Biochemist: Our binder covers a surface of a bacterial protein-tyrosine-phosphatase made of a strand, its flanking helices and nearby loops.

The target sequence is MQRTFFFELLKLGKIPVIVHPERNTFFAKDPNRLLPYLEMGCLTQLTAPSYLGRFGKEIQKTAKKMVKYNLVQMIASDAHGVERRSFCLKECYEQIAKDFNNEKVEQMKQVAKDLINGEQIHYPTYQAIKKKKFGLF

The starting 65-residue minibinder is MEKEEKYAQKLIKELQKLPKDDDDPEEWLDAILSLASEFPPEDDDLMAVVVKLPDGKLEIEVYRV

The predicted pose of the binder on its target:
């Protein structure tokens, strides 16, 4: 099973980064499936086009949910060339700040810095996505 | 050749075309993550994983979900 393999990577000092879980059916159908990987020390990374709606509304809805519950810690531009990547990242961060707050954007940038610098990762507090049950009265 | 290995070899080839990490580390990280995000494309059997090594280098690996 993949989780045991990732735990072995972490024991070797390697940090797995799961990319675009919002476009992977296994994770997109149940984003809470990311929680065991986060708990063991993996990172997850969202693509900016998914958040901005360029792959359609269903992927965008999933991406926004994953950001809301901190199930993704980093953003990649998914673009070619330095200028396009910088623009796509800026656009996505600005939209996340508008949808949520600046603190969430700064937390994502801090994770990227920690990863680059080889520092201990400061995970934003991630939470399971909760489904409301009918009949709570 | 299994799909995981085929995707991994494509990613390794493209990774070698990226700039070195000591020019602009944040741009380098985004370039690597963006490259990994292109593979596997729409197939839900596989996921790409960027692996940070202890020496600071990055690898891209592909796993079956």
């Amino acid at each position: 099973m993949q989780r045991t393999f990732f735990f072995e990577l972490l024991k070797l000092g390697k940090i797995p980064v799961i990319v675009h879980p919002e476009r992977n059916t296994f994770f997109a159908k149940d984003p809470n499936r990311l929680l065991p990987y986060l708990e063991m020390g993996c990172l997850t990374q969202l693509t900016a086009p998914s958040y901005l709606g360029r792959f359609g509304k269903e992927i965008q809805k999933t991406a926004k949910k994953m950001v809301k519950y901190n199930l993704v810690q980093m953003i990649a531009s998914d673009a070619h060339g330095v200028e396009r990547r910088s623009f796509c990242l800026k656009e996505c961060y600005e939209q996340i700040a508008k949808d949520f707050n600046n603190e969430k954007v700064e937390q994502m940038k801090q994770v990227a810095k920690d990863l680059i610098n080889g520092e201990q990762i400061h995970y934003p507090t991630y939470q399971a996505i909760k489904k409301k049950k009918f009949g709570l009265f | 050749m299994e799909k995981e290995e085929k995707y991994a070899q494509k990613l390794i080839k493209e990774l070698q075309k990226l700039p070195k990490d000591d020019d602009d580390p944040e741009e380098w990280l985004d370039a690597i993550l963006s490259l990994a995000s292109e593979f596997p494309p729409e197939d839900d059997d596989l996921m790409a994983v960027v692996v940070k090594l202890p020496d600071g280098k990055l690898e891209i690996e592909v796993y079956r979900v």

Structural biologist: The binder meets that surface mainly with its second helix and first strand. Every complex here is modeled, so structures and binding outcomes alike are predictions, not measurements.

Biochemist: Binder Asp44, in a loop, only grazes target Asn24 and Thr25. Is p.Asp44Pro predicted to make the binder stickier?

Structural biologist: Yes, stickier, and this mutant becomes the current lead. The proline makes no lasting target contact, so the interface offers no explanation. It may stiffen the loop.

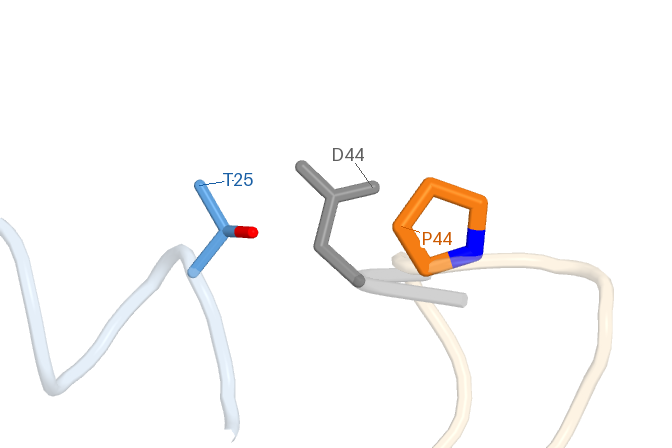
The p.Asp44Pro site near target Thr25, with the old side chain gray, the new one orange and the target blue. Only one of the repeated predictions is pictured each time, with dashes for its possible hydrogen bonds; the text counts only contacts that most of the models share.

Biochemist: In the binder, helical Ser37 touches target Asp78, first-strand Val49 meets target Phe6, Pro16 and Val17, and second-strand Leu58 has no steady partner. Weaker or stronger in the model: p.Ser37Arg + p.Val49Leu + p.Leu58Phe?

Structural biologist: Much stronger, so all three join the lead. Arg37 forms a salt bridge with target Asp78 and lies against His20, despite the like charge of target Arg23 nearby. Leu49 additionally reaches target Ile18, and Phe58 finds target Leu115. Charge pairing and fuller hydrophobic burial could both help, but the credit cannot be divided.

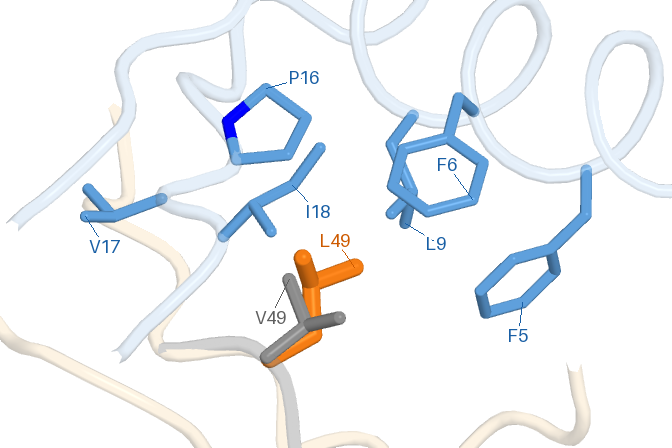
The p.Val49Leu substitution among target Phe6, Pro16, Val17 and Ile18.

Biochemist: Binder Val51, in the first strand, rests against target Lys14, and terminal Val65 against target Phe26. What is the expected affinity change for p.Val51Phe + p.Val65Ile?

Structural biologist: A large decrease. Ile65 keeps its partner, while Phe51 trades Lys14 for target Leu9 and Pro16. Binder Tyr63 also loses target Phe6. The ring may crowd the strand, though neither substitution is tested alone.

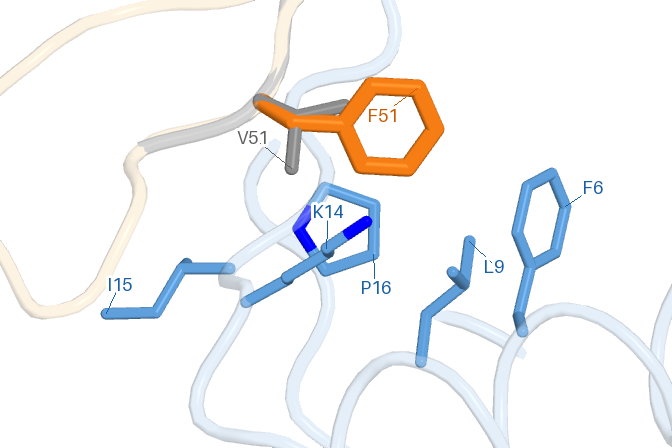
The p.Val51Phe substitution with target Leu9, Lys14 and Pro16.

Biochemist: On the binder helix, Asp30 hydrogen-bonds to the side chain and backbone of target Ser77, Ala36 brushes target Val19 and His20, and Glu38 hydrogen-bonds to target His80. Is p.Asp30Glu + p.Ala36Leu + p.Glu38Gln a predicted help, a hindrance or neither?

Structural biologist: A major hindrance. The mutant has no reliable docked arrangement, so I cannot describe new contacts. A longer acid, added bulk or a lost charge could each disturb the helix's fit.

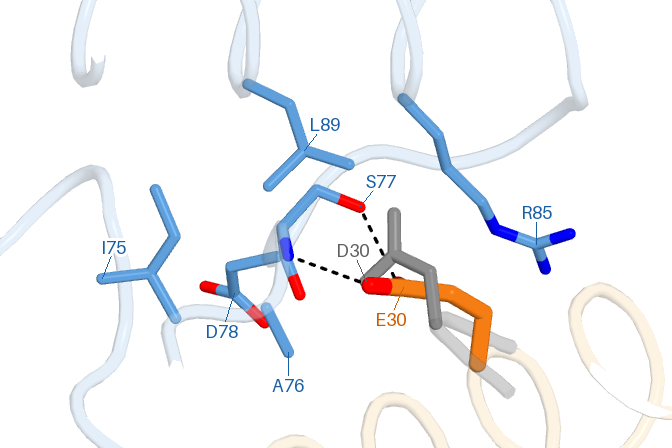
The p.Asp30Glu substitution with target Ser77, Arg85 and Leu89.

Biochemist: Near that same Asp30, binder Leu33 nestles against target Val17, Gln45 and Ala76, and binder Ser34 hydrogen-bonds to the target Asp78 backbone. Does p.Asp30Asn + p.Leu33Met + p.Ser34Lys make the modeled binder stickier?

Structural biologist: No, far less sticky, and again its placement is uncertain. This stretch of helix probably needs a close match in shape and charge, but no single culprit emerges.

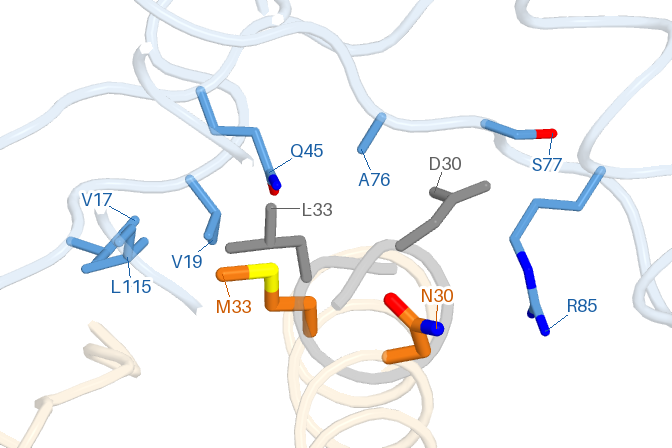
The p.Leu33Met and p.Asp30Asn substitutions near target Val17, Gln45, Ala76 and Ser77.

Biochemist: Binder Tyr63, in the second strand, leans on target Phe6. Is the binder with p.Tyr63Ile predicted to be weaker or stronger?

Structural biologist: Neither, so the lead keeps tyrosine. Ile63 touches target Phe5 and Phe6, while binder Leu49 loses target Pro16 and Val17. A sizable nonpolar side chain seems sufficient here, even without a ring.

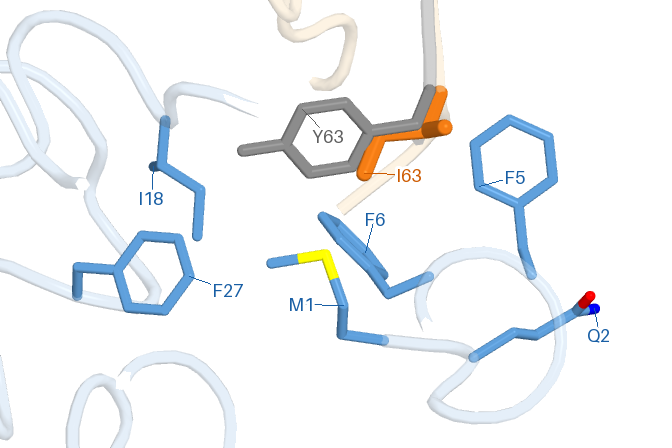
The p.Tyr63Ile substitution beside target Phe5 and Phe6.

Biochemist: Binder Asp30 holds target Ser77, and binder Val51 touches target Lys14. What affinity change is expected for p.Asp30Glu + p.Val51Thr?

Structural biologist: A steep decrease. Thr51 still meets Lys14. Glu30 keeps the bond to the Ser77 backbone but loses the one to its side chain, and binder Leu29 leaves target Ala112 and Leu115. The extra methylene may displace the helix, although the more polar threonine could also contribute.

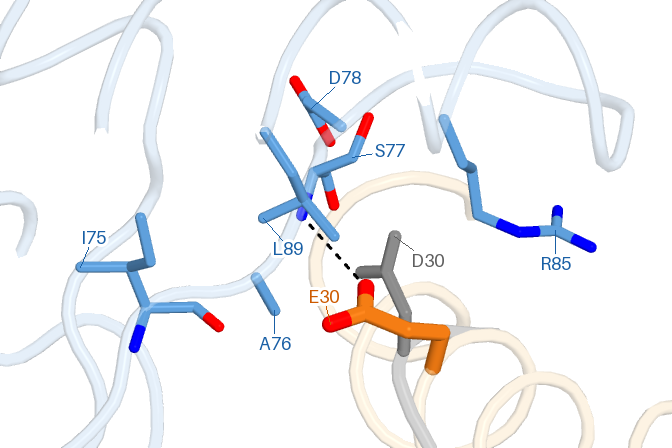
The p.Asp30Glu substitution near target Ala76, Ser77 and Arg85.

Biochemist: Binder Lys52 pairs its backbone with target Ile15 and hydrogen-bonds to the backbones of target Leu115 and Ile116. What is the computed verdict on p.Lys52Phe: help, hindrance or neither?

Structural biologist: A serious hindrance. Phe52 preserves the strand pairing and touches target Val17 and Leu115, but the other hydrogen bonds disappear. Lysine's amine probably caps exposed carbonyls at the end of that target helix, which a phenyl ring cannot do.

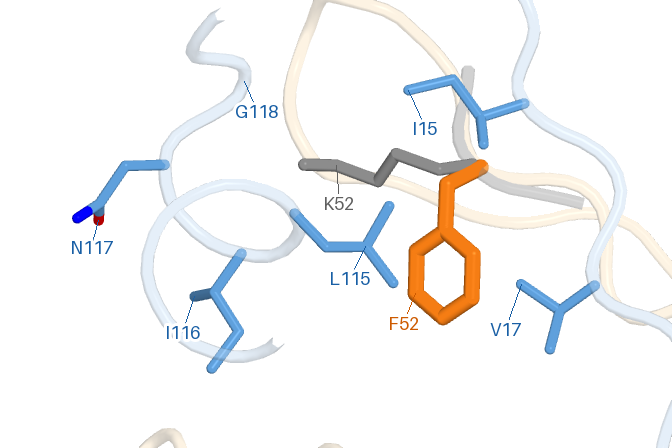
The p.Lys52Phe substitution with target Ile15, Val17, Leu115 and Ile116.

Biochemist: Binder Ala48, in the first strand, just skims target Val17 and Val19. Should we expect p.Ala48Tyr to make the binder stickier?

Structural biologist: No, much less sticky. The tyrosine gains no real purchase on either valine, while binder Arg37 loses target His20 and binder Met47 loses target Asn24. Its bulk may shift neighboring residues.

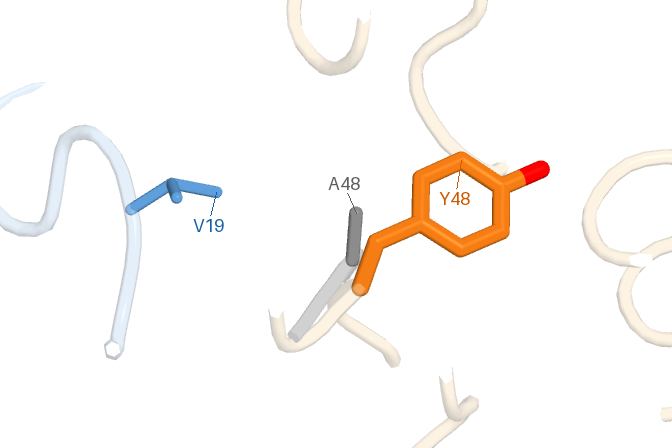
The p.Ala48Tyr substitution near target Val19.

Biochemist: Binder Ala31, on the helix, makes only glancing contact with target Arg85. Weaker or stronger by prediction: p.Ala31Trp?

Structural biologist: Much weaker. Trp31 lies against Arg85, and binder Asp30 gains a salt bridge to that arginine, but binder Ser34 loses its bond to target Asp78. The contacts hardly explain so large a drop. Perhaps the indole nudges the helix out of position.

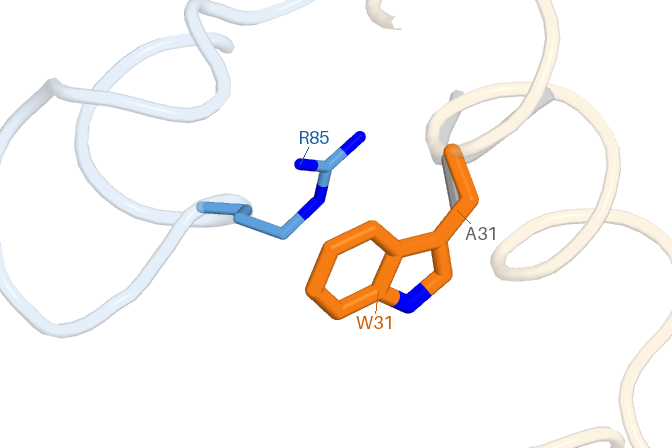
The p.Ala31Trp substitution beside target Arg85.

Biochemist: Binder Pro25, early in that helix, touches target Ile116. What is the expected affinity change for p.Pro25Arg?

Structural biologist: A large decrease. Arg25 hydrogen-bonds to target Asn117 and the Ile116 backbone, while binder Lys52 loses its own bond to that backbone. The two positive side chains may compete, and positive charge generally suits a helix's beginning poorly.

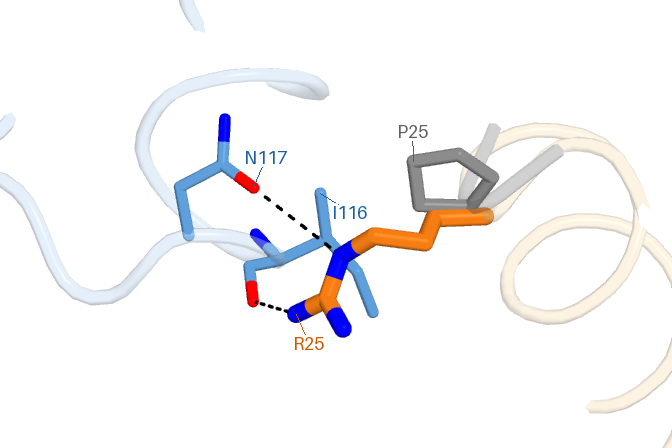
The p.Pro25Arg substitution with target Ile116 and Asn117.

Biochemist: Binder Pro25 and Lys52 both meet target Ile116, and binder Tyr63 meets target Phe6. Would the model call p.Pro25Ile + p.Lys52Ile + p.Tyr63Thr a help, a hindrance or neither?

Structural biologist: A severe hindrance, with no trustworthy binding geometry. Losing the lysine's amine is a plausible cause, given the phenylalanine result, but the other substitutions may share the blame.

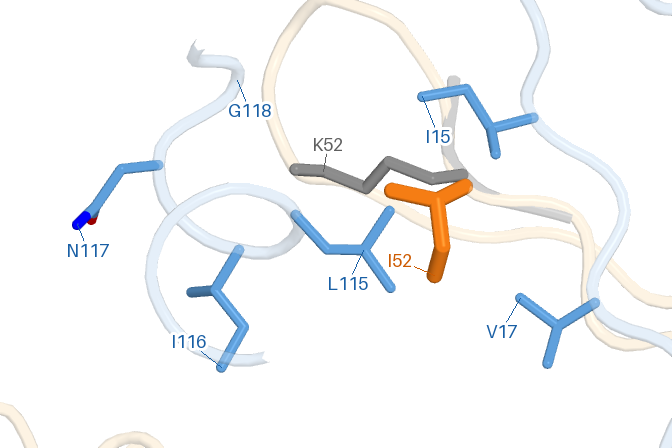
The p.Lys52Ile substitution near target Ile15, Leu115 and Ile116.

Biochemist: Binder Pro25 rests on target Ile116, while Glu27, on the same binder helix, touches target Val82 and forms a salt bridge with Arg85. Is p.Pro25Glu + p.Glu27Ile predicted to make the binder stickier?

Structural biologist: Yes, stickier, and this is now the current lead. Glu25 keeps Ile116, and Ile27 lies across target Val82, Arg85 and Ser86. Binder Asp30 takes over the salt bridge, and binder Glu26 reaches target Leu89. An acid may suit the helix's beginning, and isoleucine the nonpolar surface around Val82, but their effects are not separated.

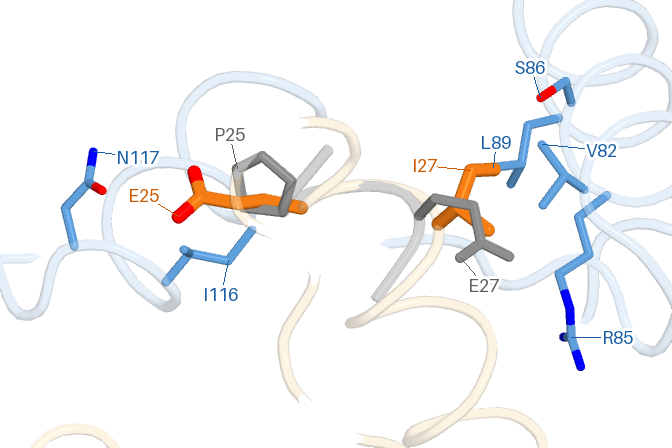
The p.Glu27Ile and p.Pro25Glu substitutions with target Val82, Arg85, Ser86 and Ile116.

Biochemist: In this lead, binder Tyr63 contacts target Met1 and Phe6. Is the modeled binder weaker or stronger with p.Tyr63Lys?

Structural biologist: Far weaker. Lys63 exchanges both partners for target Phe5, and binder Leu29 and Leu33 each lose a hydrophobic contact. Since isoleucine is tolerated, the likely problem is placing a charge against this greasy patch.

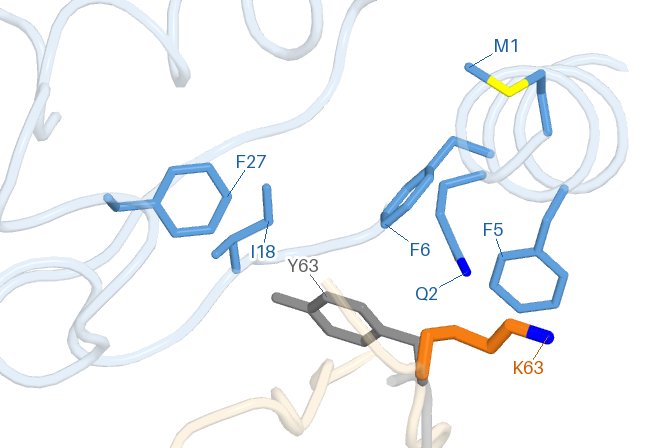
The p.Tyr63Lys substitution near target Met1, Phe5 and Phe6.

Biochemist: Binder Leu33 sits against target Val17, Gln45 and Ala76. What change in affinity is expected for p.Leu33Glu?

Structural biologist: A sharp decrease, and the complex can no longer be modeled with confidence. Burying a carboxylate in this largely nonpolar site probably costs hydration without supplying a countercharge.

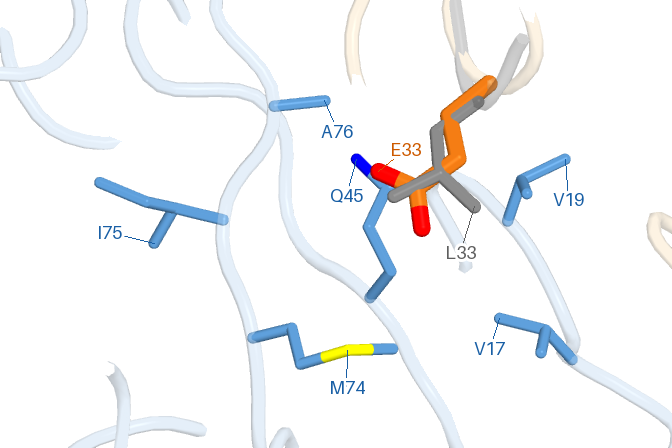
The p.Leu33Glu substitution among target Val17, Gln45 and Ala76.

Biochemist: Binder Met1 has no steady target contact, Ala48 skims target Val17 and Val19, and second-strand Arg64 brushes the target's Met1. What is the predicted verdict on p.Met1Leu + p.Ala48Gly + p.Arg64Glu: help, hindrance or neither?

Structural biologist: A big hindrance. None of the new residues engages the target firmly. Binder Leu33 loses target Val17, and binder Glu38 loses its bond to target His80, suggesting an indirect effect that this mutant cannot assign to one substitution.

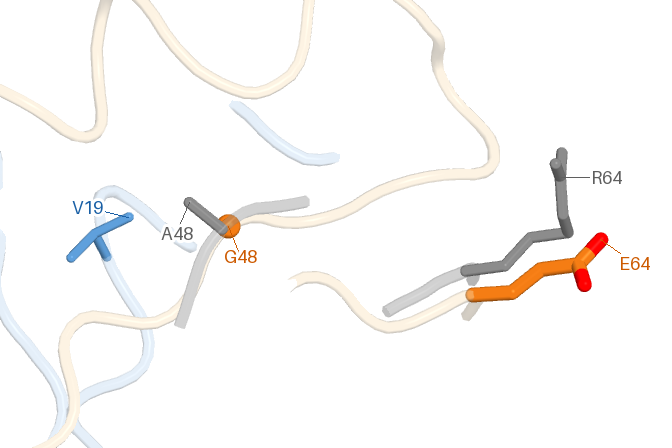
The p.Ala48Gly and p.Arg64Glu mutant, with target Val19 drawn.

Biochemist: Take binder Ala48 by itself, with its light touch on those target valines. Does p.Ala48Gly make the binder stickier in the prediction?

Structural biologist: No, far less sticky, so glycine alone could account for the previous loss. Gly48 grazes only target Val19, and the bond from binder Glu38 to target His80 goes again. Glycine may loosen the strand where tyrosine crowds it, leaving alanine the best fit of the three.

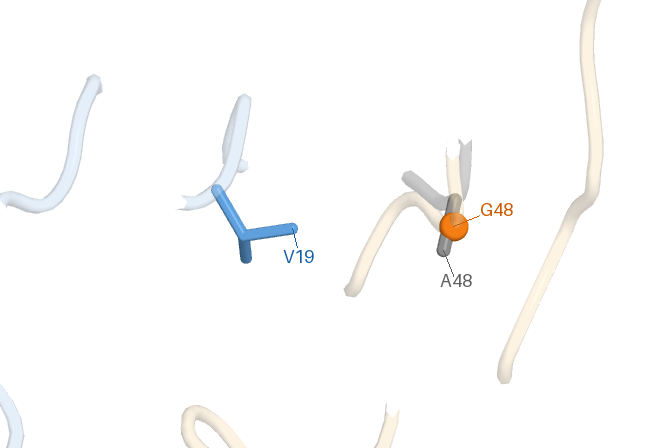
The p.Ala48Gly substitution near target Val19.

Biochemist: Which design comes out best overall?

Structural biologist: The one carrying p.Pro25Glu + p.Glu27Ile + p.Ser37Arg + p.Asp44Pro + p.Val49Leu + p.Leu58Phe. It is predicted to bind far better than the start, with a confidently modeled interface.

Its sequence is MEKEEKYAQKLIKELQKLPKDDDDEEIWLDAILSLAREFPPEDPDLMALVVKLPDGKFEIEVYRV

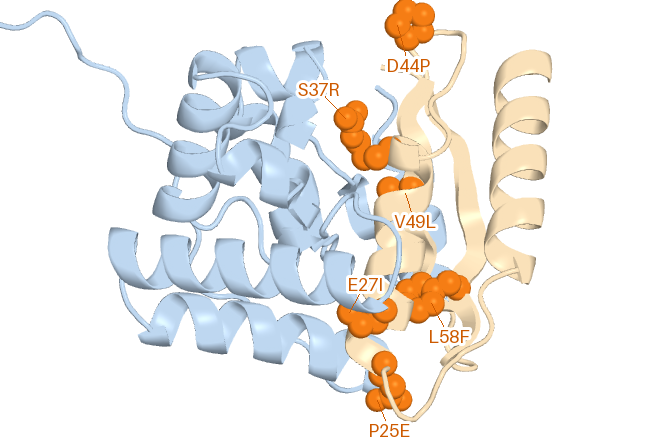
The whole final complex, with the target pale blue, the binder pale orange and the side chains that differ from the start as orange spheres.

Biochemist: So what does this target want from a binder?

Structural biologist: The predictions favor a strand that pairs, through binder Val50 and Lys52, with the backbone of target Val17 and Ile15. Lysine at binder position 52 also supplies an amine for the carbonyls of target Leu115 and Ile116. Nearby, they favor a large hydrophobic residue at binder position 63 and, as part of a combined substitution, Leu49 and Phe58.

Along the binder helix, they favor nonpolar Leu33 against target Val17 and Ala76, and short, acidic Asp30 at target Ser77 and Arg85, though Asp30 is never changed alone. Binder Arg37 opposite target Asp78, Ile27 against target Val82, and Glu25 all belong to improved combinations, while loop Pro44 helps on its own.

They disfavor charge at binder positions 33 and 63, arginine at 25, a nonpolar replacement at 52, bulky rings at 31 and 48, and glycine at 48. Even a position that scarcely meets the target can need a side chain of just the right size.